# Fitting a nanobody to a Methanomicrobiales universal stress protein

The site on this universal stress protein from Methanomicrobiales poses a problem of mixed chemistry. Greasy side chains from helices and a strand sit among glutamates and arginines, so a binder that covers the nonpolar surface also has to deal with the charges around it.

Target sequence: MKPFEKVLFATDFSAVSARAQAQVLALREAGCEEVVLVHVIDVREIATVLAEPAGVGEVEGRFETMILERMRNHAEQQLKEATVVLEEQGLRVRPHLIEGIPAQEIVRLADAHEVSLIVVGSHGRSNLSQILLGSVSENVLRHARQPVLVVRRVEESPSAG

Starting nanobody (VHH): QVQLVESGGGLVQAGGSLRLSCAASGSTFSKSSMGWYRQAPGKQRDFLAVIASNGYEYYADSVKGRFTISRDNAKNTAYLQMNSLKVEDTAVYYCAALNLRRRARAYWGQGTQVTVSS

Computed backbone of the complex, before any changes:
């Protein structure tokens, strides 16, 4: 089996993840045939959103449903767009949209699908620019049994010198 | 598609402990994340804790160290162990099940009253 034949690509649809997607496409030249494409909706973010009250007199369940539906629909659309791009380049894509703790679900799916490589960006949407690795990529590195390709963010230009 | 029933609420003295239970029915509990929230009269609903389907726990800072969330997938039940209770913990406590598969939904129990007396 080629070392990159089946790859898990985890995306949060950020600019760093878009760079990571370009690396996944480049792996086709190295024998990549199948991509397990994963987005994890972080349950901690969902839990925080559910604590925000709807106003009295609003249909509270309806407001929560609208927010959760918007989160899911946006993620589904973004996954669909990524799937189309990867499939147009000849890759077989298995998209997964799941809720959970991102790093843990990434590792679980990588094991379940027996992928040979995990591809992640170094930072996610909410990571501060001055840290070297975001918590998701760091935890994937710590817990994955497969090789991990971390695609780095383009650093902001440091001051000359 | 999911029904949640909280139990274990009641009256307790400050400094005491209480364990809340949230029994789930009519769903695939093991694939859901379970959360606990509370609401005092006239106040905003507070997030307390969430436990992911794989057992990862996350706590609000206000209860970290005093409250422990857990789950038992064989019994389809989530728990909130509350220690060192304060009068400020008096509220109606709600459990929620979070499932975004196919259709994004939060399911809520009807709540259980916890009253902490000084």
């Amino acid at each position: 089996m080629k070392p990159f034949e089946k790859v898990l690509f985890a995306t949060d649809f950020s600019a760093v993840s878009a760079r990571a997607q370009a690396q996944v496409l480049a792996l086709r030249e190295a024998g990549c045939e199948e991509v397990v494409l994963v987005h994890v909706i972080d349950v901690r973010e969902i839990a925080t959103v559910l604590a925000e009250p709807a106003g009295v007199g609003e249909v509270e369940g309806r407001f929560e449903t609208m927010i959760l539906e918007r989160m899911r629909n946006h993620a589904e659309q973004q996954l669909k767009e990524a799937t189309v791009v990867l499939e147009e380049q000849g890759l077989r894509v298995r998209p997964h949209l799941i809720e959970g703790i991102p790093a843990q679900e990434i590792v679980r799916l990588a094991d379940a699908h027996e992928v040979s490589l995990i591809v992640v960006g170094s930072h996610g949407r909410s990571n501060l620019s001055q840290i070297l690795l975001g918590s998701v990529s760091e935890n994937v590195l710590r817990h994955a049994r497969q090789p991990v390709l971390v695609v780095r963010r383009v650093e902001e230009s440091p001051s000359a010198g | 598609q999911v029904q949640l029933v909280e139990s274990g609420g009641g009256l307790v003295q400050a400094g005491g402990s209480l364990r809340l239970s949230c029994a789930a029915s009519g769903s695939t509990f093991s694939k859901s994340s379970m959360g606990w929230y509370r609401q005092a009269p006239g106040k905003q609903r507070d997030f307390l804790a969430v436990i992911a389907s794989n057992g990862y726990e996350y706590y609000a800072d206000s209860v970290k160290g005093r409250f422990t969330i857990s789950r038992d997938n064989a019994k389809n039940t989530a728990y909130l162990q509350m220690n060192s209770l304060k009068v400020e913990d008096t509220a109606v406590y709600y459990c929620a099940a979070l499932n975004l598969r196919r259709r994004a939904r939060a399911y809520w129990g009807q709540g259980t009253q916890v009253t902490v007396s000084s």

Numbering runs sequentially along each chain, without an antibody scheme. All structures and outcomes here are computed, and none has been checked by experiment. Every replacement is in the binder, and each mutant is compared with the working design, meaning the best one so far.

## 1. Ala52Ser and Leu100Met

Ala52 in CDR2 only grazes target Val43. Leu100 in CDR3 rests against target Ile41, Ile46, Leu68 and Glu99, with a backbone hydrogen bond to Arg72. With both replacements, the binder is predicted to grip the target far better, and this becomes the working design.

Met100 keeps those contacts and also lies against target Arg72, while Ser52 remains marginal. Binder Asn54 switches its hydrogen bond from target Gln104 to Glu105. Flexible methionine may fit the nonpolar patch better, but either replacement could be responsible.

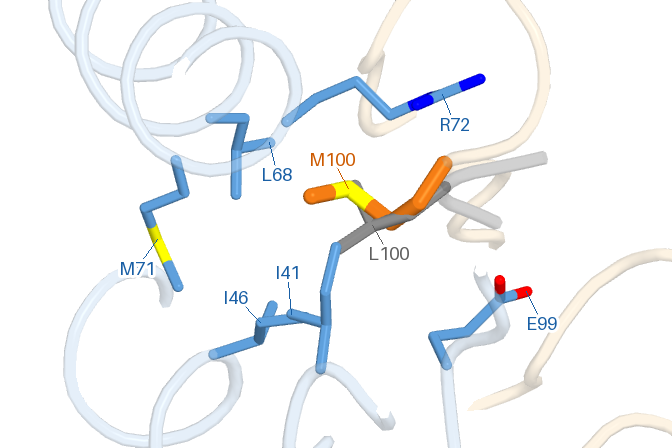
Leu100Met near target Ile41, Ile46, Leu68 and Arg72, with the old side chain gray, the new one orange and target residues blue. In every panel, a dashed line is a polar contact in that particular model; some don't hold up in repeat predictions, and the text doesn't count them.

## 2. Ser52Thr, Arg105Tyr and Ala106Lys

Ser52 brushes target Gly100 and Glu105. In CDR3, Arg105 skims target Thr65 and Leu68, and Ala106 sits on Leu50. This combination seems, in the prediction, to hurt binding badly and is dropped.

The pose shifts. Thr52 hydrogen-bonds to target Glu99, Lys106 reaches the backbone of target Val49 and Glu52, and Tyr105 finds no stable partner. Framework Arg45 loses its bonds to target Leu50 and Glu64, so the new contacts may come at the expense of established ones.

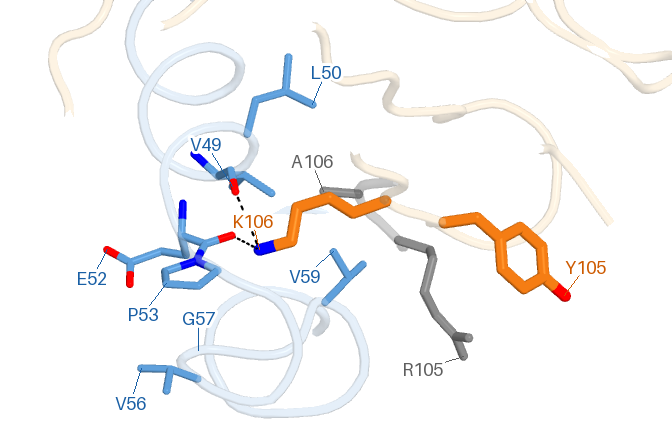
Ala106Lys and Arg105Tyr with target Val49, Leu50 and Glu52, the old binder laid onto the new pose.

## 3. Ser33Lys and Leu98Phe

Ser33 in CDR1 lightly touches target Val43 and Glu99, while Leu98 in CDR3 lies against target Ile46 and Leu68. The pair makes a much worse predicted binder and is not kept.

No reliable pose emerges, so there are no new contacts to interpret. Both side chains grow, and crowding is one possible cause.

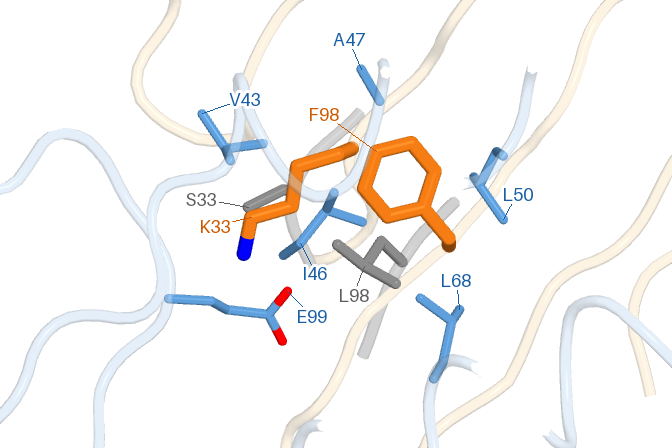
Leu98Phe and Ser33Lys with target Val43, Ile46, Leu68 and Glu99.

## 4. Tyr56Gln

Tyr56 in CDR2 covers target Ile101, Gln104, Glu105 and Arg108. The mutant's computed affinity roughly matches the working design's, and tyrosine stays.

Gln56 covers less, but it hydrogen-bonds to target Glu105 and the backbone of Ile101. Polar bonds plausibly make up for the lost ring on this largely polar surface.

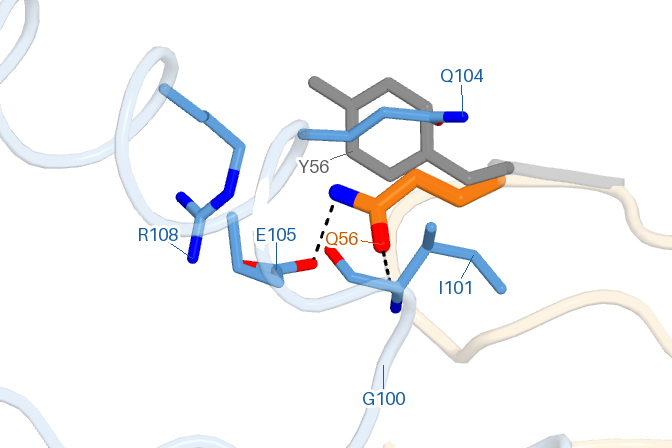
Tyr56Gln beside target Ile101, Gln104, Glu105 and Arg108.

## 5. Ala104Pro

Ala104 in CDR3 leans on target Leu68, Glu69 and Arg72. Grafting proline into this position improves the predicted grip, and it is carried forward.

Pro104 touches the same residues. The backbones of binder Ser33 and Met100 gain hydrogen bonds to target Glu99, although binder Arg45 loses its salt bridge to Glu64. Proline restricts the backbone and may help seat the loop, a benefit that could depend on the surrounding sequence.

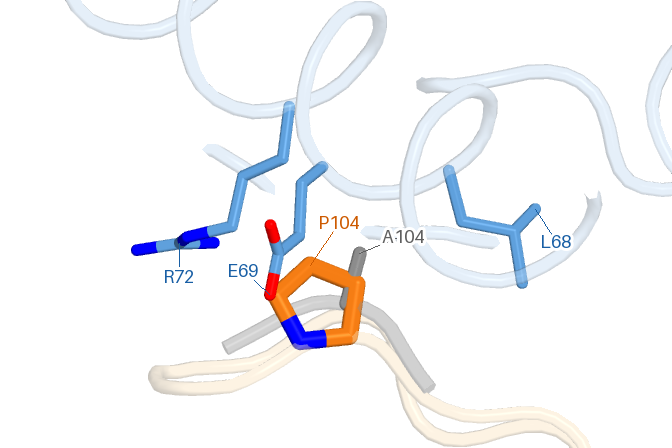
Ala104Pro against target Leu68, Glu69 and Arg72.

## 6. Ser32Leu, Ser33Ile and Tyr56Asp

In CDR1, Ser32 hardly reaches target Glu99, while Ser33 hydrogen-bonds to it. Tyr56 lies over target Gln104 and Glu105. Together these replacements are expected to improve binding, and all three join the working design.

Leu32 has no lasting contact, and Ile33 settles against target Val43 and Glu99. Asp56 hydrogen-bonds to the backbone of target Ile101, though it sits near the like charge of Glu105. Added nonpolar contact and the backbone bond may outweigh that repulsion, but the contributions cannot be separated.

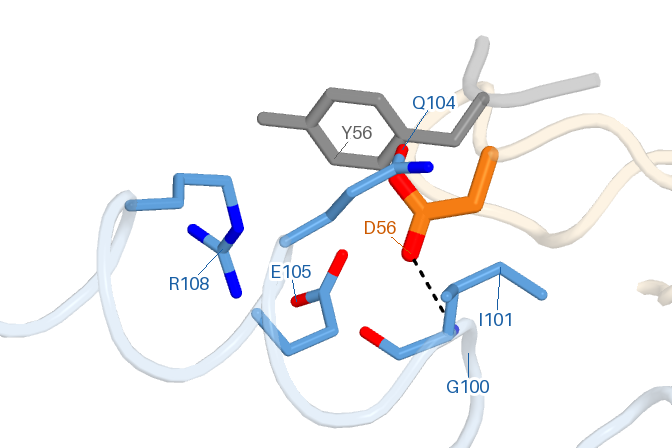
Tyr56Asp among target Gly100, Ile101, Gln104 and Glu105.

## 7. Leu98Ile

Leu98 contacts target Ile46 and Leu68. With isoleucine here, the modelled binder holds the target better, so the replacement is kept.

Ile98 retains target Ile46 and trades Leu68 for Leu50, which binder Ala106 now touches too. The two isomers have similar size and greasiness, so the likely explanation is shape, with the branch nearer the backbone suiting this helix face.

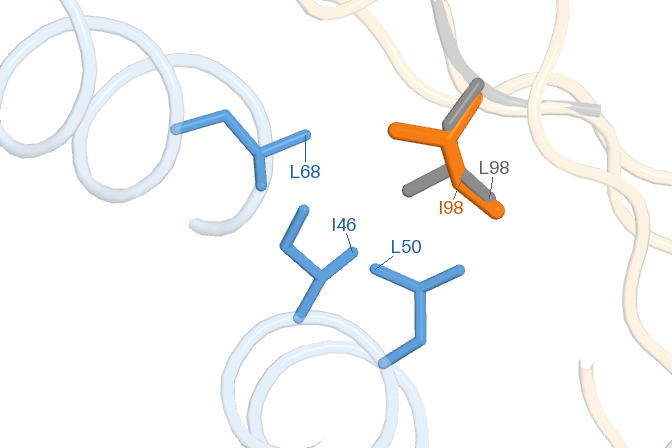
Leu98Ile with target Ile46, Leu50 and Leu68.

## 8. Asp56Gly, Tyr58Phe and Pro104Arg

Asp56 bonds to the backbone of target Ile101, Tyr58 in CDR2 rests on target Arg44, and Pro104 meets target Leu68, Glu69 and Arg72. The set appears to hurt computed binding and is discarded.

Gly56 loses the hydrogen bond, while Phe58 keeps its contact. Arg104 gains a salt bridge to target Glu76 and a hydrogen bond to Asn73, but leaves Leu68 and approaches the positive Arg72. Lost contacts and repulsion could both contribute.

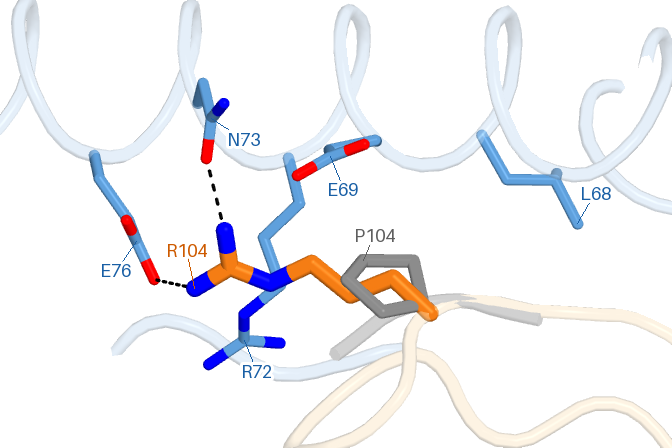
Pro104Arg near target Glu69, Arg72, Asn73 and Glu76.

## 9. Met100Glu

Met100 nestles among target Ile41, Ile46, Leu68 and Glu99, its backbone bonded to Arg72. Glutamate here gives a far worse binder in the prediction, so methionine remains.

The complex has no trustworthy pose. In the previous arrangement, a carboxylate would have to shed water among nonpolar side chains and sit next to target Glu99, which probably explains the loss.

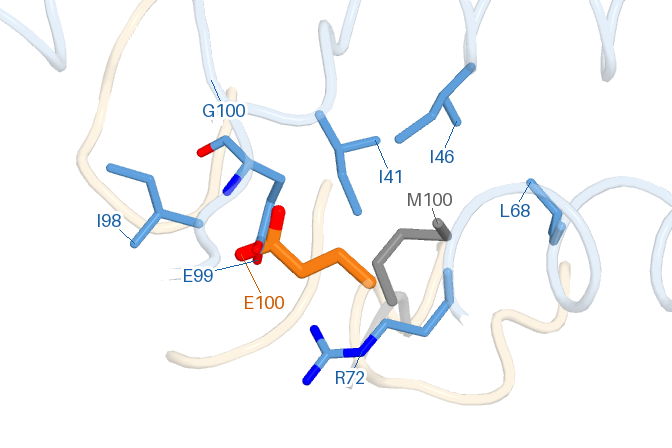
Met100Glu laid onto the earlier design's pose, with target Ile41, Ile46, Leu68 and Glu99.

## 10. Asn54Asp, Glu57Thr and Ile98Leu

In CDR2, Asn54 hydrogen-bonds to target Glu105 and Glu57 grazes target Ile101. Ile98 touches target Ile46 and Leu50. Predicted affinity falls for this mutant, and the working design stands.

Asp54 gains a salt bridge to target Arg108 but exchanges its bond with Glu105 for a like-charge encounter. Thr57 stays peripheral. Leu98 returns to target Leu68, and Leu50 loses contact with binder positions 98 and 106. That reversal agrees with mutant 7, though Asp54 may share the blame.

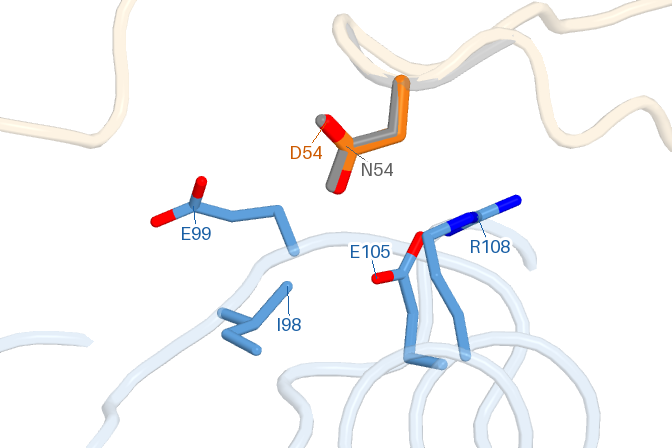
Asn54Asp near target Glu105 and Arg108.

## 11. Ile98Arg

Ile98 sits against the target's nonpolar Ile46 and Leu50. Putting arginine here greatly loosens the modelled grip, and it is rejected.

Arg98 still touches both and adds a salt bridge to target Glu99. However, binder Tyr37 and Asp56 lose their hydrogen bonds to the backbone of target Ala47 and Ile101, respectively. The salt bridge apparently cannot pay for forcing a long, charged side chain into a greasy spot.

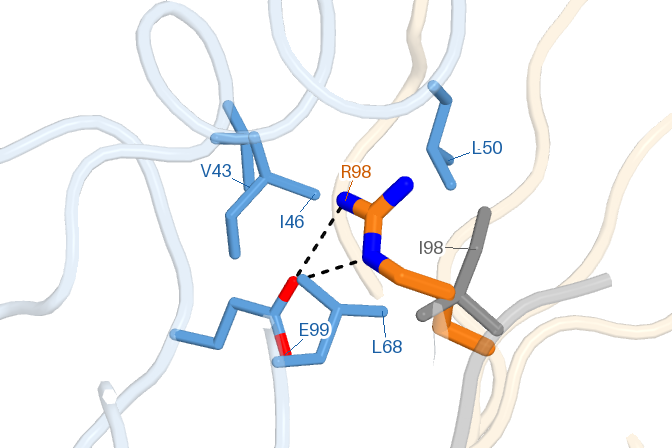
Ile98Arg with target Ile46, Leu50 and Glu99.

## 12. Ile33Leu, Ile98Arg and Pro104Tyr

Ile33 contacts target Val43 and Glu99, Ile98 contacts target Ile46 and Leu50, and Pro104 lies along target Leu68, Glu69 and Arg72. These replacements are expected to weaken binding sharply, and none is retained.

Leu33 touches target Val43 and Ile46. Arg98 again pairs with target Glu99, now resting on Leu68, and Tyr104 merely brushes target Thr65. Arg98 alone causes a large predicted loss, so it could be enough here, though the vacated contacts at 104 may add to it.

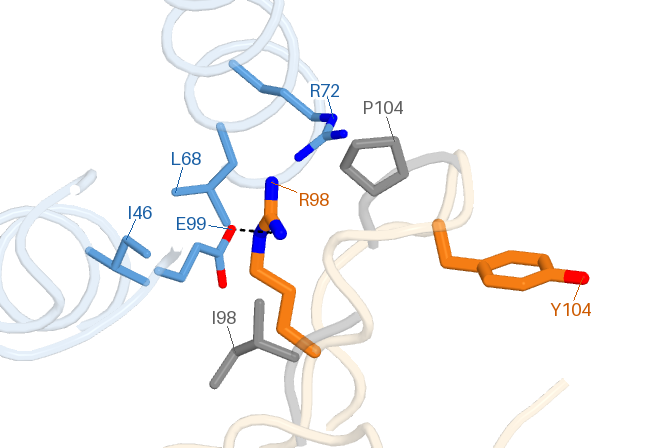
Pro104Tyr and Ile98Arg with target Ile46, Leu68, Arg72 and Glu99, the old binder laid onto the new pose.

## 13. Arg101Ser

Arg101 in CDR3 forms a salt bridge with target Glu99 and a backbone hydrogen bond to Arg72. With serine, the binder is predicted to grip about as well, and arginine stays in the working design.

Ser101 loses the salt bridge but keeps the backbone bond. This suggests that the ion pair adds little, as is common when charges remain exposed to water.

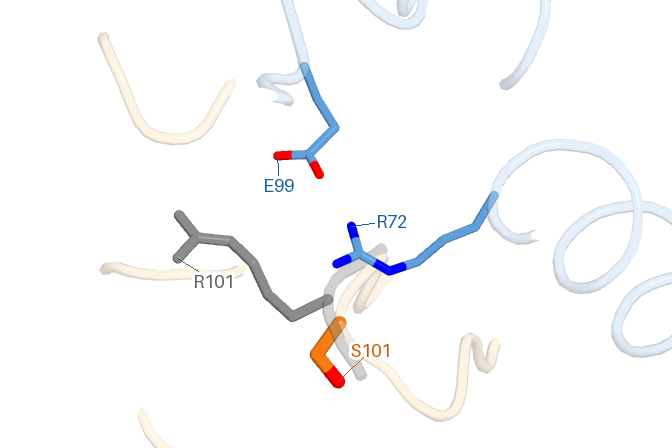
Arg101Ser beside target Arg72 and Glu99.

## 14. Ile33Tyr, Arg101Asn and Pro104Leu

Ile33 rests on target Val43 and Glu99, Arg101 bonds to target Arg72 and Glu99, and Pro104 touches target Leu68, Glu69 and Arg72. In the model, the combination seems very damaging to binding, and it is set aside.

No dependable pose is found, so contacts cannot explain the result. Since position 101 tolerates serine, the extra bulk at 33 or 104 is the likelier suspect.

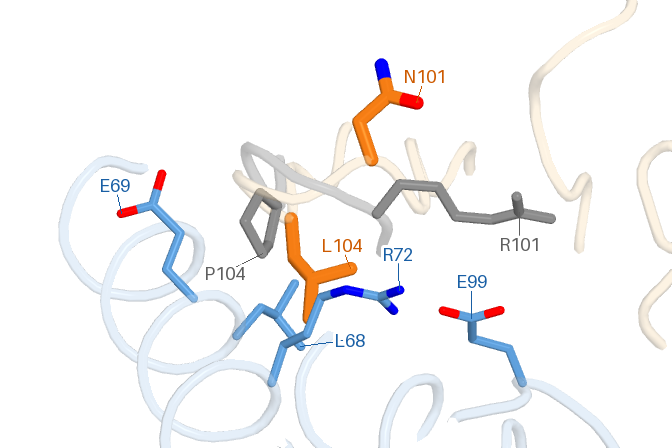
Pro104Leu and Arg101Asn with target Leu68, Glu69, Arg72 and Glu99.

## 15. Ser52Arg and Glu57Met

Ser52 sits just within reach of target Val43, Glu99 and Gly100, and Glu57 skims target Ile101. The result is a far worse predicted binder, which is not carried forward.

Arg52 presses against all three of serine's neighbors, bonds to the backbone of target Glu99 and forms a salt bridge with Glu105, close to the like-charged Arg108. Met57 makes no consistent contact. Binder Ile33 loses target Val43 and binder Asn54 loses Glu105, so arginine may be displacing useful contacts, though its effect is not isolated.

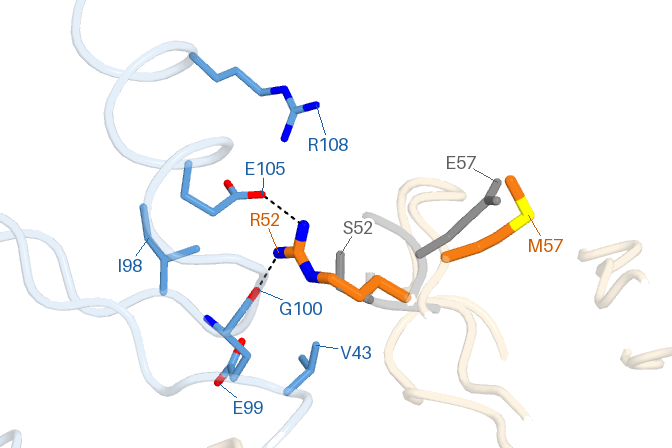
Ser52Arg and Glu57Met with target Val43, Glu99, Gly100, Glu105 and Arg108.

## 16. Pro104Ala

Pro104 lies against target Leu68, Glu69 and Arg72. With alanine restored, computed affinity is about level with the working design, which keeps proline.

Ala104 holds on to target Leu68 and Glu69 but loses Arg72. Proline's advantage in mutant 5 does not reappear, perhaps because the replacements made since then reduce the need for it.

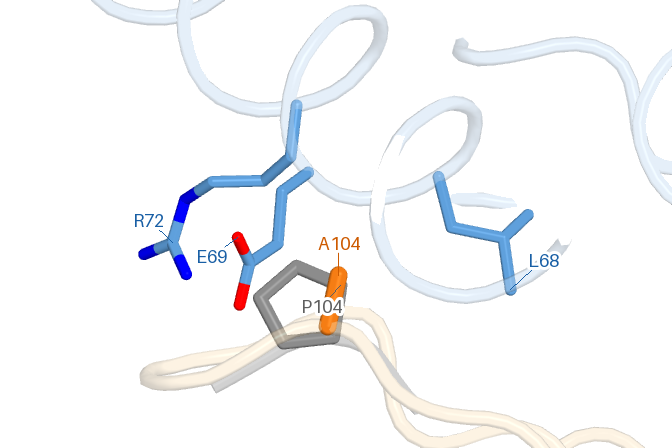
Pro104Ala with target Leu68, Glu69 and Arg72.

## What this target wants from a binder

The best design overall is mutant 7, carrying Ser32Leu, Ser33Ile, Ala52Ser, Tyr56Asp, Leu98Ile, Leu100Met and Ala104Pro. It is predicted to bind far better than the starting nanobody, with a confidently modelled interface.

Final sequence: QVQLVESGGGLVQAGGSLRLSCAASGSTFSKLIMGWYRQAPGKQRDFLAVISSNGDEYYADSVKGRFTISRDNAKNTAYLQMNSLKVEDTAVYYCAAINMRRRPRAYWGQGTQVTVSS

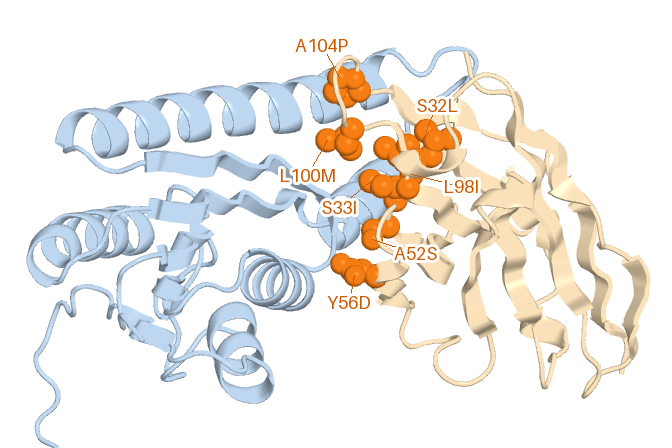
The whole final complex, with the target pale blue, the binder pale orange and side chains that differ from the start as orange spheres.

The predictions favor medium-sized nonpolar side chains at the center of the interface. Binder Ile98 suits target Ile46 and Leu50, and binder Met100 fits among target Ile41, Ile46 and Leu68. Binder Ile33 covers target Val43, although it and Met100 are each introduced alongside other replacements. At binder position 104, a compact proline or alanine serves against target Leu68 and Glu69.

Around that center, the favored design keeps Ser52 small and uses Asn54 to hydrogen-bond to target Glu105. Binder position 56 accepts either an aromatic ring or a polar group that reaches the backbone of target Ile101, and binder position 101 can do without its charge. The framework also carries part of the interface: Tyr37, Arg45, Phe47 and Trp108 together engage target Ala47, Leu50, Ala51 and Glu64, though none of them is varied here.

The clearest things to avoid are arginine at binder position 98 and glutamate at 100, each a large predicted loss by itself. Bulkier residues at 33, 52, 104 and 106 also accompany losses, though only in combinations. New salt bridges do not rescue any mutant here, so the predictions favor fitting the nonpolar patch and preserving existing hydrogen bonds over reaching for the surrounding charges.